The target is an SRPBCC domain-containing protein, or possibly one domain of it, and the binder is a 90-residue minibinder with three helices at the interface.

Target sequence: MELYTEIQINATPERLWRILTDFASYPQWNPFIRRASGKPEKGEQLEVYLQPEGAGGMTFQPRVLKAEPGRELRWRGHLLIPGLFDGEHIFIIEPLVAGGVRFIQREIVTGLLVPLFAQ

Starting binder: MKKEKESPKEIFAEFMRALNQGYKSGSPEELFEEARKLLKKFRKSGNKDKLADILKAFQDYQKLQQRALAELVEDDEEEDEEEEEEEEEE

Backbone model:
């Protein structure tokens, strides 16, 4: 199961990458990932706290699969216990010829609970 | 319908609360069974709209996140320049 979003942002790839990977700033602006910590480097384990409005929060510990500055940040984790609901999240930064970037998010979801959503 | 349809975000919040209550204590096997029962309950309480609404809410939060990031990157770019100039002047 895959989810896809994109948006054009008037910024350089380097500036977007710096802000995207500045996890300490997330509580100030991010309406979904209310806290994040760790190093955005391949093999590192992060801590991510999801707290959408009106809900209790959840913590998960994704592992960074790829961290290419100004290009791609990819991580994979599980919700609650491994194998129930595993997510690979991919941030992609594509420079545009006319200036700015296309920022893409992909979510690849697997696990025992996923077939209940797919019917 | 007999009552107003819950929004995707309300259904997502209900789901998150149920997960948090069910996962505070227990073995991994107990947690797995509680999660399985929870999803079957959402499926049983009617059509698959509640599970689809959970996915819609998740994607809507991702869209909010990327819009907030876009605004921050443009505003933060201006603030970074102002802060650097102020630090140099002082």
């Amino acid at each position: 199961m895959e989810l896809y979003t994109e948006i054009q942002i008037n910024a350089t790839p380097e500036r977007l990458w710096r802000i995207l990977t500045d996890f300490a700033s997330y509580p100030q602006w991010n309406p979904f990932i209310r806290r994040a910590s760790g190093k955005p480097e391949k093999g590192e384990q992060l801590e991510v706290y999801l707290q959408p409005e009106g809900a209790g929060g959840m913590t998960f510990q994704p592992r960074v699969l790829k961290a290419e500055p100004g290009r791609e940040l990819r991580w994979r984790g599980h919700l609650l216990i491994p194998g129930l609901f595993d997510g690979e999240h991919i941030f992609i930064i594509e420079p545009l010829v006319a200036g700015g970037v296309r920022f893409i998010q992909r979510e690849i979801v697997t696990g025992l609970l996923v077939p209940l959503f797919a019917q | 319908m007999k009552k107003e349809k819950e929004s995707p975000k309300e259904i997502f919040a209900e789901f998150m609360r149920a997960l948090n209550q069910g996962y505070k204590s227990g073995s991994p096997e107990e947690l797995f069974e509680e999660a399985r029962k929870l999803l079957k309950k959402f499926r049983k309480s009617g059509n698959k709209d509640k599970l689809a609404d959970i996915l819609k809410a998740f994607q809507d939060y991702q869209k909010l996140q990327q819009r907030a990031l876009a605004e921050l990157v443009e505003d933060d770019e201006e603030e970074d320049e102002e802060e650097e100039e102020e630090e140099e002047e002082e």

The site spans several parts of the target. Binder helix 1 lies against target Phe32, Pro52 and Met58, and helix 2 meets greasy target residues including Leu113 and Phe117. The long helix 3 runs from target Phe117 across strands bearing Thr5 and Gln105 to Trp29 and Arg15.

All structures and effects here come from prediction, and none is measured. Each mutant is made from the running best, initially the starting binder, and its replacements carry forward only if it improves on that design.

## Mutant 1

Problem: Are Y61M, Q62M and E77D worth making in helix 3?

Solution: Probably not; binding is predicted to fall. Binder Met62 reaches more of the target's strands, and Asp77 keeps the salt bridge to target Arg15. However, Met61 touches target Phe32 without the Pro52 contact that tyrosine made. Losing that broad ring may outweigh the gains.

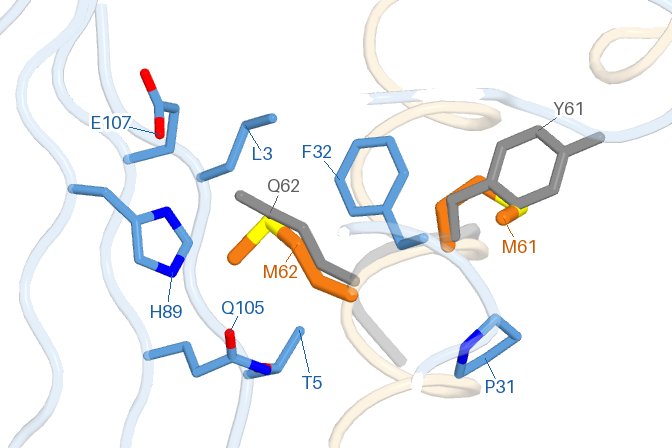
Q62M and Y61M near target Leu3, Phe32 and Gln105, with old side chains gray, new ones orange and target residues blue. Here and below, any dashes link polar atoms that lie close in one sampled model; the discussion ignores those that don't recur across predictions.

## Mutant 2

Problem: What happens to predicted binding with I54Q and K63R in helix 3?

Solution: It gets much weaker. Binder Ile54 rests against target Phe117 and Lys63 against target Thr5, but the mutant cannot be placed reliably, so its contacts are unknown. A polar amide beside an aromatic ring is plausibly the costlier change, since arginine preserves lysine's charge.

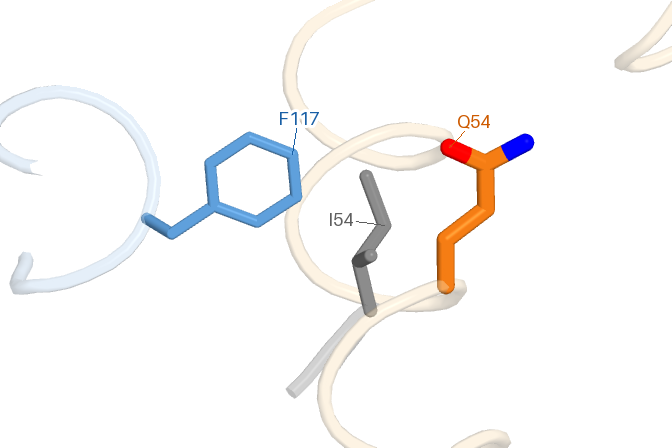
I54Q beside target Phe117.

## Mutant 3

Problem: Is the M16F, Q66N mutant likely to gain or lose affinity?

Solution: It is likely to gain, and it becomes the running best. In helix 1, binder Phe16 keeps target Pro52 and Met58, trading Ala55 for Phe32 and Leu50. A rigid ring may fill this hydrophobic patch better. In helix 3, the shorter Asn66 gives up a hydrogen bond to the backbone of target Glu6 but retains those to Thr5 and Gln105. Either replacement could be responsible.

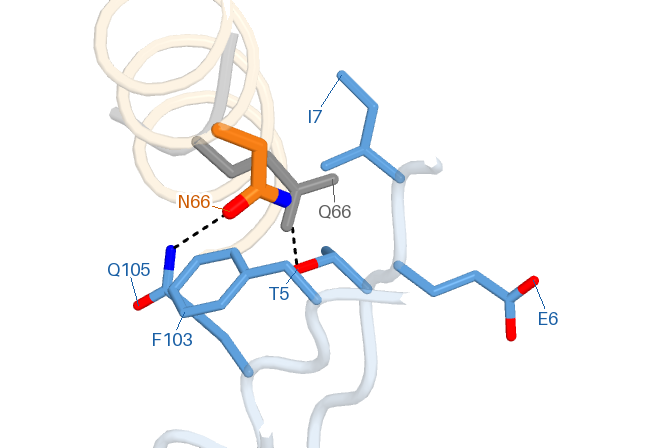
Q66N among target Thr5, Glu6, Ile7, Phe103 and Gln105.

## Mutant 4

Problem: Is the L39Y, L51F mutant predicted to bind more strongly?

Solution: No, it appears comparable. Binder Leu39, in helix 2, touches target Phe85, Leu113, Leu116 and Phe117, while tyrosine keeps only Leu116. In helix 3, Phe51 keeps target Phe117 but loses Leu116. Binder Phe15 now reaches target Phe85 and Phe117, perhaps compensating.

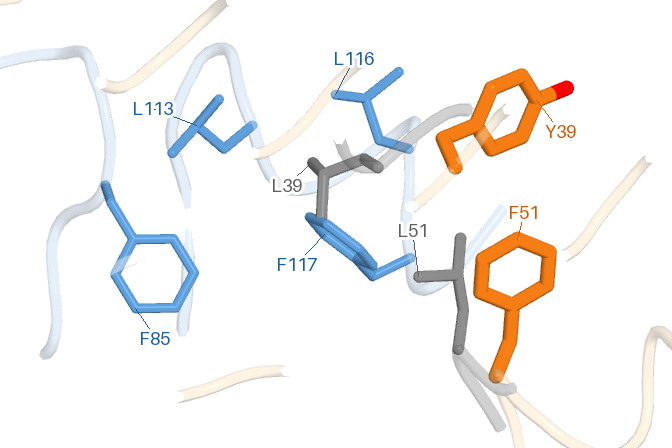
L39Y and L51F near target Phe85, Leu113, Leu116 and Phe117.

## Mutant 5

Problem: Do D76S and E81Q, late in helix 3, sacrifice predicted binding strength?

Solution: No, modelled strength is preserved. Binder Ser76 loses aspartate's salt bridge to target Arg15, and position 81 has no lasting contact either way. Binder Glu77 and Asp80 also pair with that arginine in the running best, which may make Asp76 dispensable.

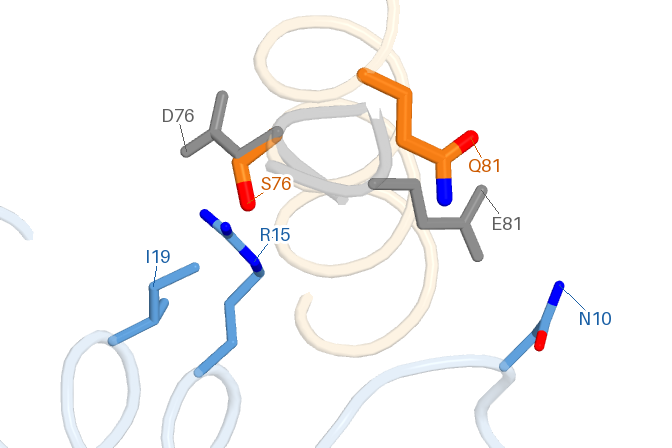
D76S and E81Q with target Asn10, Arg15 and Ile19.

## Mutant 6

Problem: Would you expect L51S, A68D and V73Y in helix 3 to loosen the binder's hold?

Solution: Yes, the predicted hold loosens. Binder Tyr73 hydrogen-bonds to the backbone of target Asn10 but abandons valine's contacts with Ile9, Leu16 and Ile19, suggesting it is too large for that spot. Binder Asp68 puts a charge against target Trp29, and Ser51 only grazes target Phe117.

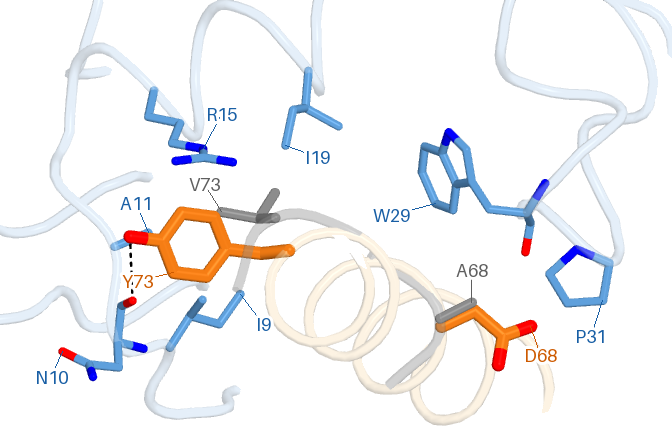
V73Y and A68D near target Asn10, Arg15, Ile19 and Trp29.

## Mutant 7

Problem: Is it worth trying F12Y in helix 1 with L72F in helix 3?

Solution: Probably not; weaker binding is predicted. Binder Tyr12 still meets target Phe32 and Pro52, while Phe72 keeps target Ile19 and Trp29 and adds Ser25. These contacts do not explain the decline, though a hydroxyl in a greasy patch or extra bulk at position 72 might.

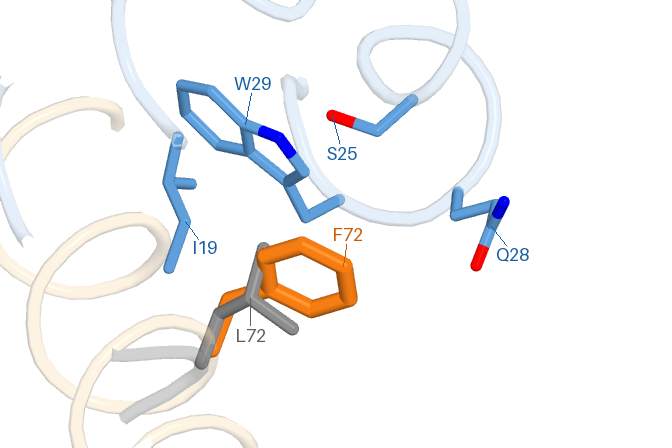
L72F beside target Ile19, Ser25, Gln28 and Trp29.

## Mutant 8

Problem: How does predicted binding respond to A35R, L64W and Q65Y?

Solution: It drops sharply. In helix 3, binder Tyr65 loses glutamine's hydrogen bonds to target Asn30 and Gln105, although Trp64 gains contact with target Pro31 and Glu53. In helix 2, Arg35 brings a charge against target Leu80, which alanine only brushed. Both the lost bonds and the unpaired charge could hurt.

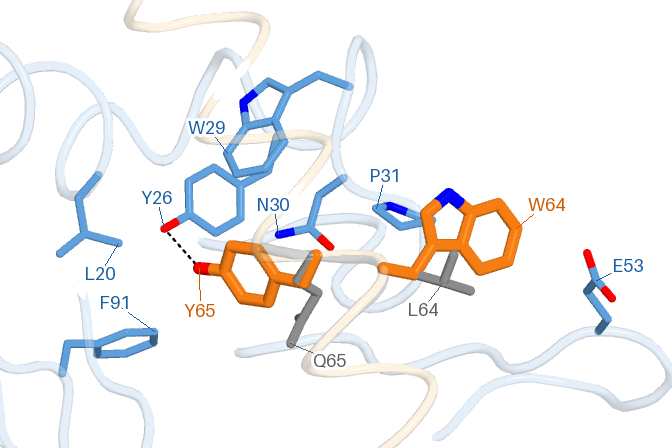
Q65Y and L64W near target Trp29, Asn30, Pro31 and Glu53.

## Mutant 9

Problem: Should we expect I54M, L72V and E77H in helix 3 to raise or lower affinity?

Solution: They are likely to lower it. Binder Met54 and Val72 keep their predecessors' partners, target Phe117 for the first and Ile19 and Trp29 for the second. Binder His77 loses the salt bridge to target Arg15, and Gln65 loses its hydrogen bond to target Gln105. These polar losses may contribute.

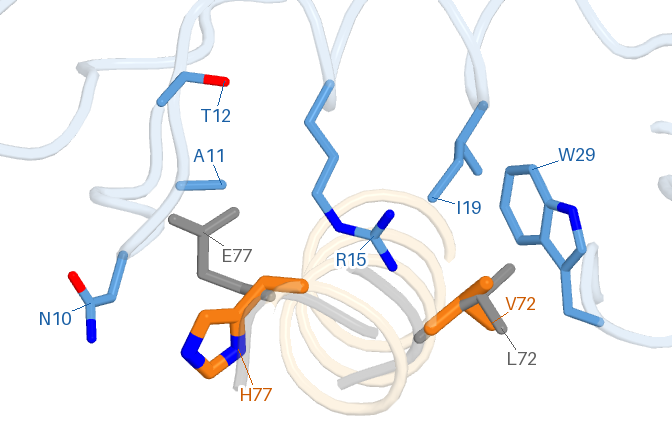
L72V and E77H near target Arg15, Ile19 and Trp29.

## Mutant 10

Problem: Is the F32K, A68W, E74L mutant predicted to bind more tightly?

Solution: No, it appears to bind more weakly. Binder Phe32, in helix 2, lies against target Leu84, Leu112 and Leu113, whereas lysine, poorly suited to leucines, finds no stable partner. In helix 3, Leu74 loses glutamate's hydrogen bond to the backbone of target Asn10, and Trp68 stays against target Trp29.

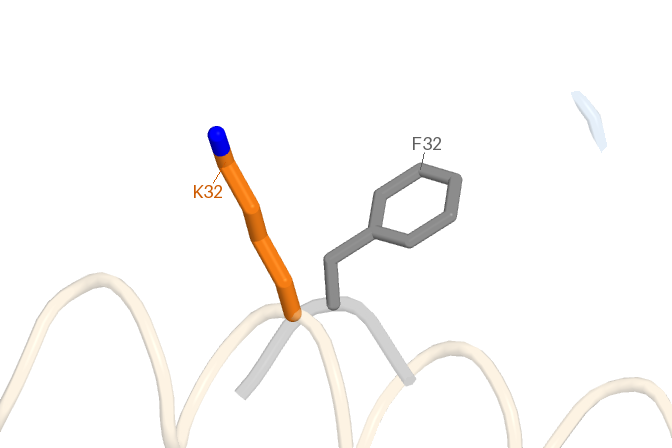
F32K, with the old binder laid onto the new pose and no target residue close enough to draw.

## Mutant 11

Problem: Do F12L, F16H and D80E cost any predicted binding strength?

Solution: Yes, a great deal in the model, which finds no dependable arrangement for the complex. Binder Phe12 and Phe16 both cover target Phe32 and Pro52, so shrinking one and making the other polar plausibly undermines helix 1. D80E looks milder, since it keeps the charge that pairs with target Arg15.

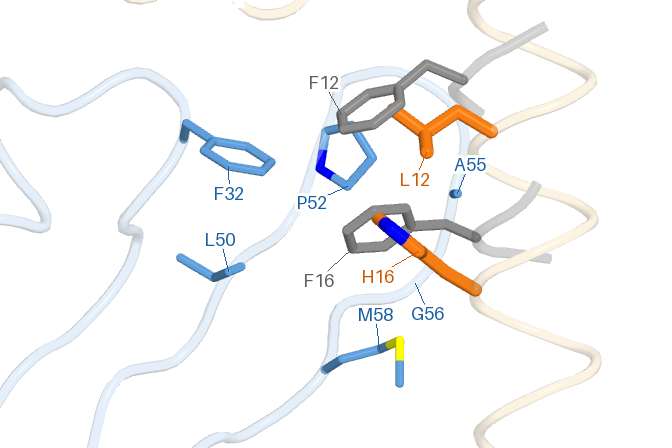
F16H and F12L laid onto the earlier design's pose, near target Phe32, Leu50, Pro52 and Met58.

## Mutant 12

Problem: Would you expect L51E and Q62L in helix 3 to weaken the binder's grip?

Solution: No, the predicted grip is about the same. Binder Glu51 only skims target Leu116 and Phe117, while Leu62 adds target Leu3, Thr5 and His89. The hydrogen bond to target Gln105 survives because it uses the binder's backbone. The changes may offset each other, or both may matter little.

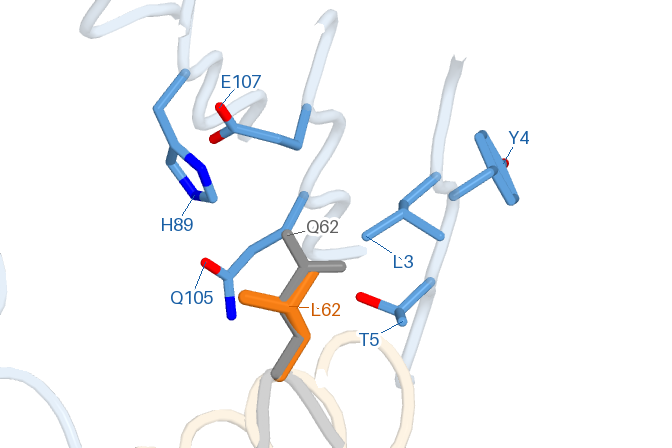
Q62L near target Leu3, Thr5, His89 and Gln105.

## Mutant 13

Problem: Are Y61W and E74N in helix 3 worthwhile?

Solution: Probably not; a loss of binding is predicted. Binder Trp61 keeps target Phe32 and Pro52 and adds Pro31, but loses tyrosine's hydrogen bond to the backbone of Glu53. The shorter Asn74 loses its hold on target Ile9 and Asn10. Extra ring surface apparently cannot cover these losses.

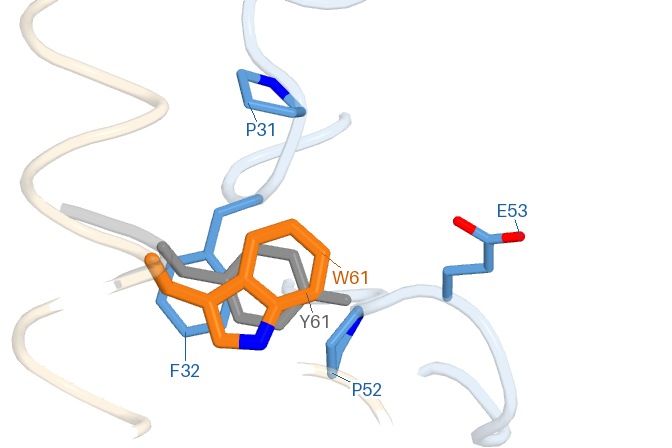
Y61W against target Pro31, Phe32, Pro52 and Glu53.

## Mutant 14

Problem: What do F32P, Q62N and L69V do to predicted binding?

Solution: They weaken it. Binder Pro32 gives up target Leu84, Leu112 and Leu113, and proline may also distort helix 2. In helix 3, Asn62 stays with target Gln105, and Val69 keeps target Leu16, Trp29 and Phe103 while adding Ile19. Position 32 is the likeliest cause.

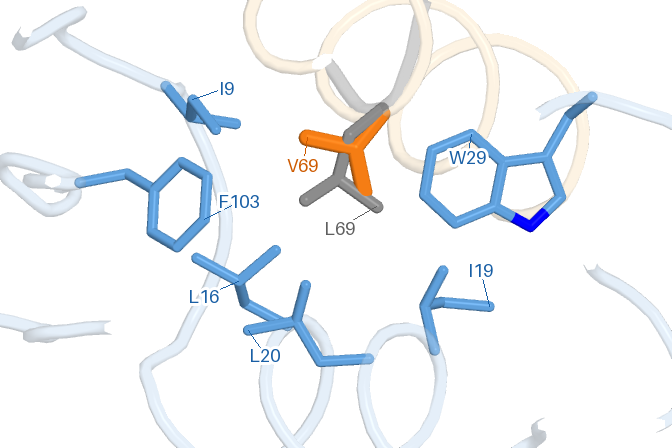
L69V among target Leu16, Ile19, Trp29 and Phe103.

## Mutant 15

Problem: Is affinity likely to rise or fall with R43Y and D80H?

Solution: It is likely to fall. In helix 2, binder Tyr43 hydrogen-bonds to target Gln119 in place of arginine's bond to the Leu116 backbone. In helix 3, His80 loses the salt bridge to target Arg15. Binder Phe32 also slips off target Leu112 and Leu113, so the cost may be shared.

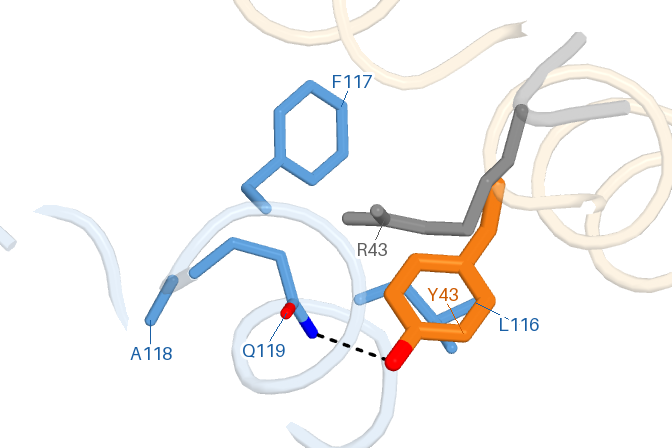
R43Y near target Leu116, Phe117, Ala118 and Gln119.

## Mutant 16

Problem: Is the L19A, Q65M, A68R mutant predicted to be a stronger binder?

Solution: No, it appears weaker. In helix 1, binder Ala19 keeps target Met58 but loses Leu79. In helix 3, Arg68 hydrogen-bonds to the backbone of target Trp29, while Met65 reaches Ile33 and Phe91 but forfeits the bonds to Asn30 and Gln105. As with Q65Y, added packing seems a poor substitute for them.

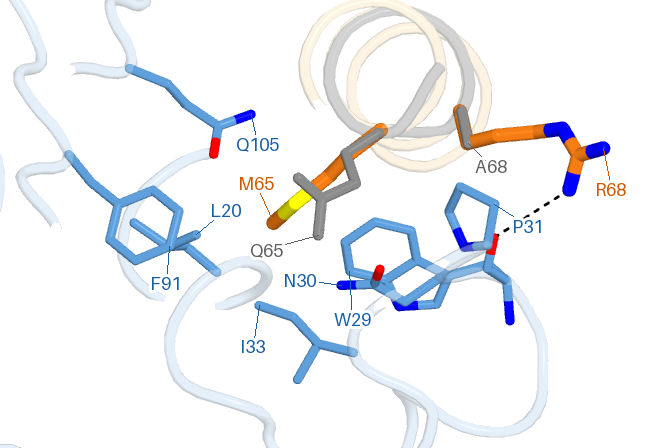
Q65M and A68R near target Trp29, Asn30, Phe91 and Gln105.

## Mutant 17

Problem: Do A35M, L39F and L72A sacrifice predicted binding strength?

Solution: No, modelled strength improves, making this the running best. In helix 2, binder Met35 reaches target Leu113 and Phe117, where alanine made only glancing contacts nearby, and Phe39 narrows its contacts to Phe117. Binder Phe15 joins them there. In helix 3, Ala72 keeps target Trp29 but releases Ile19. A better-filled cluster around target Phe117 may explain the gain, though no replacement is tested alone.

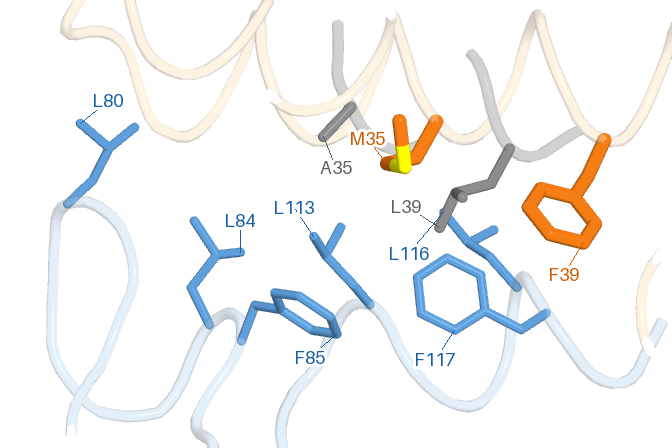
L39F and A35M near target Leu84, Phe85, Leu113 and Phe117.

## What the target wants

Mutant 17 is the overall best. It carries M16F, A35M, L39F, Q66N and L72A, and is predicted to bind far better than the starting binder.

Final binder: MKKEKESPKEIFAEFFRALNQGYKSGSPEELFEEMRKLFKKFRKSGNKDKLADILKAFQDYQKLQNRALAEAVEDDEEEDEEEEEEEEEE

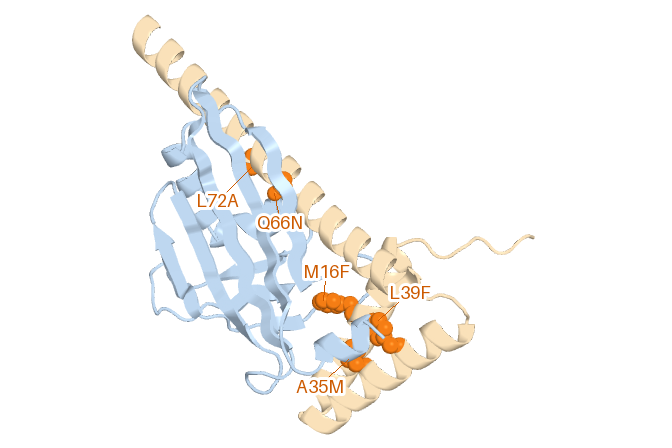
The final complex, with the target pale blue, the binder pale orange and side chains that differ from the start as orange spheres.

Because replacements come in groups, the lessons for single positions are inferences. The predictions favor phenylalanine at binder positions 12 and 16, by target Pro52, and hydrophobic side chains at 32, 35 and 39, facing target Leu113 and Phe117. Along helix 3 they favor Tyr61, Gln65 and Asn66 for hydrogen bonds, compact nonpolar residues at 68, 72 and 73, and acids at 77 and 80 near target Arg15, with Glu74 left in place. Binder positions 51, 62, 76 and 81 appear more tolerant.

The predictions argue against charged or polar side chains at binder positions 16, 32, 35 and 54, against proline at 32, and against trading the hydrogen bonds of Tyr61 or Gln65 for extra bulk.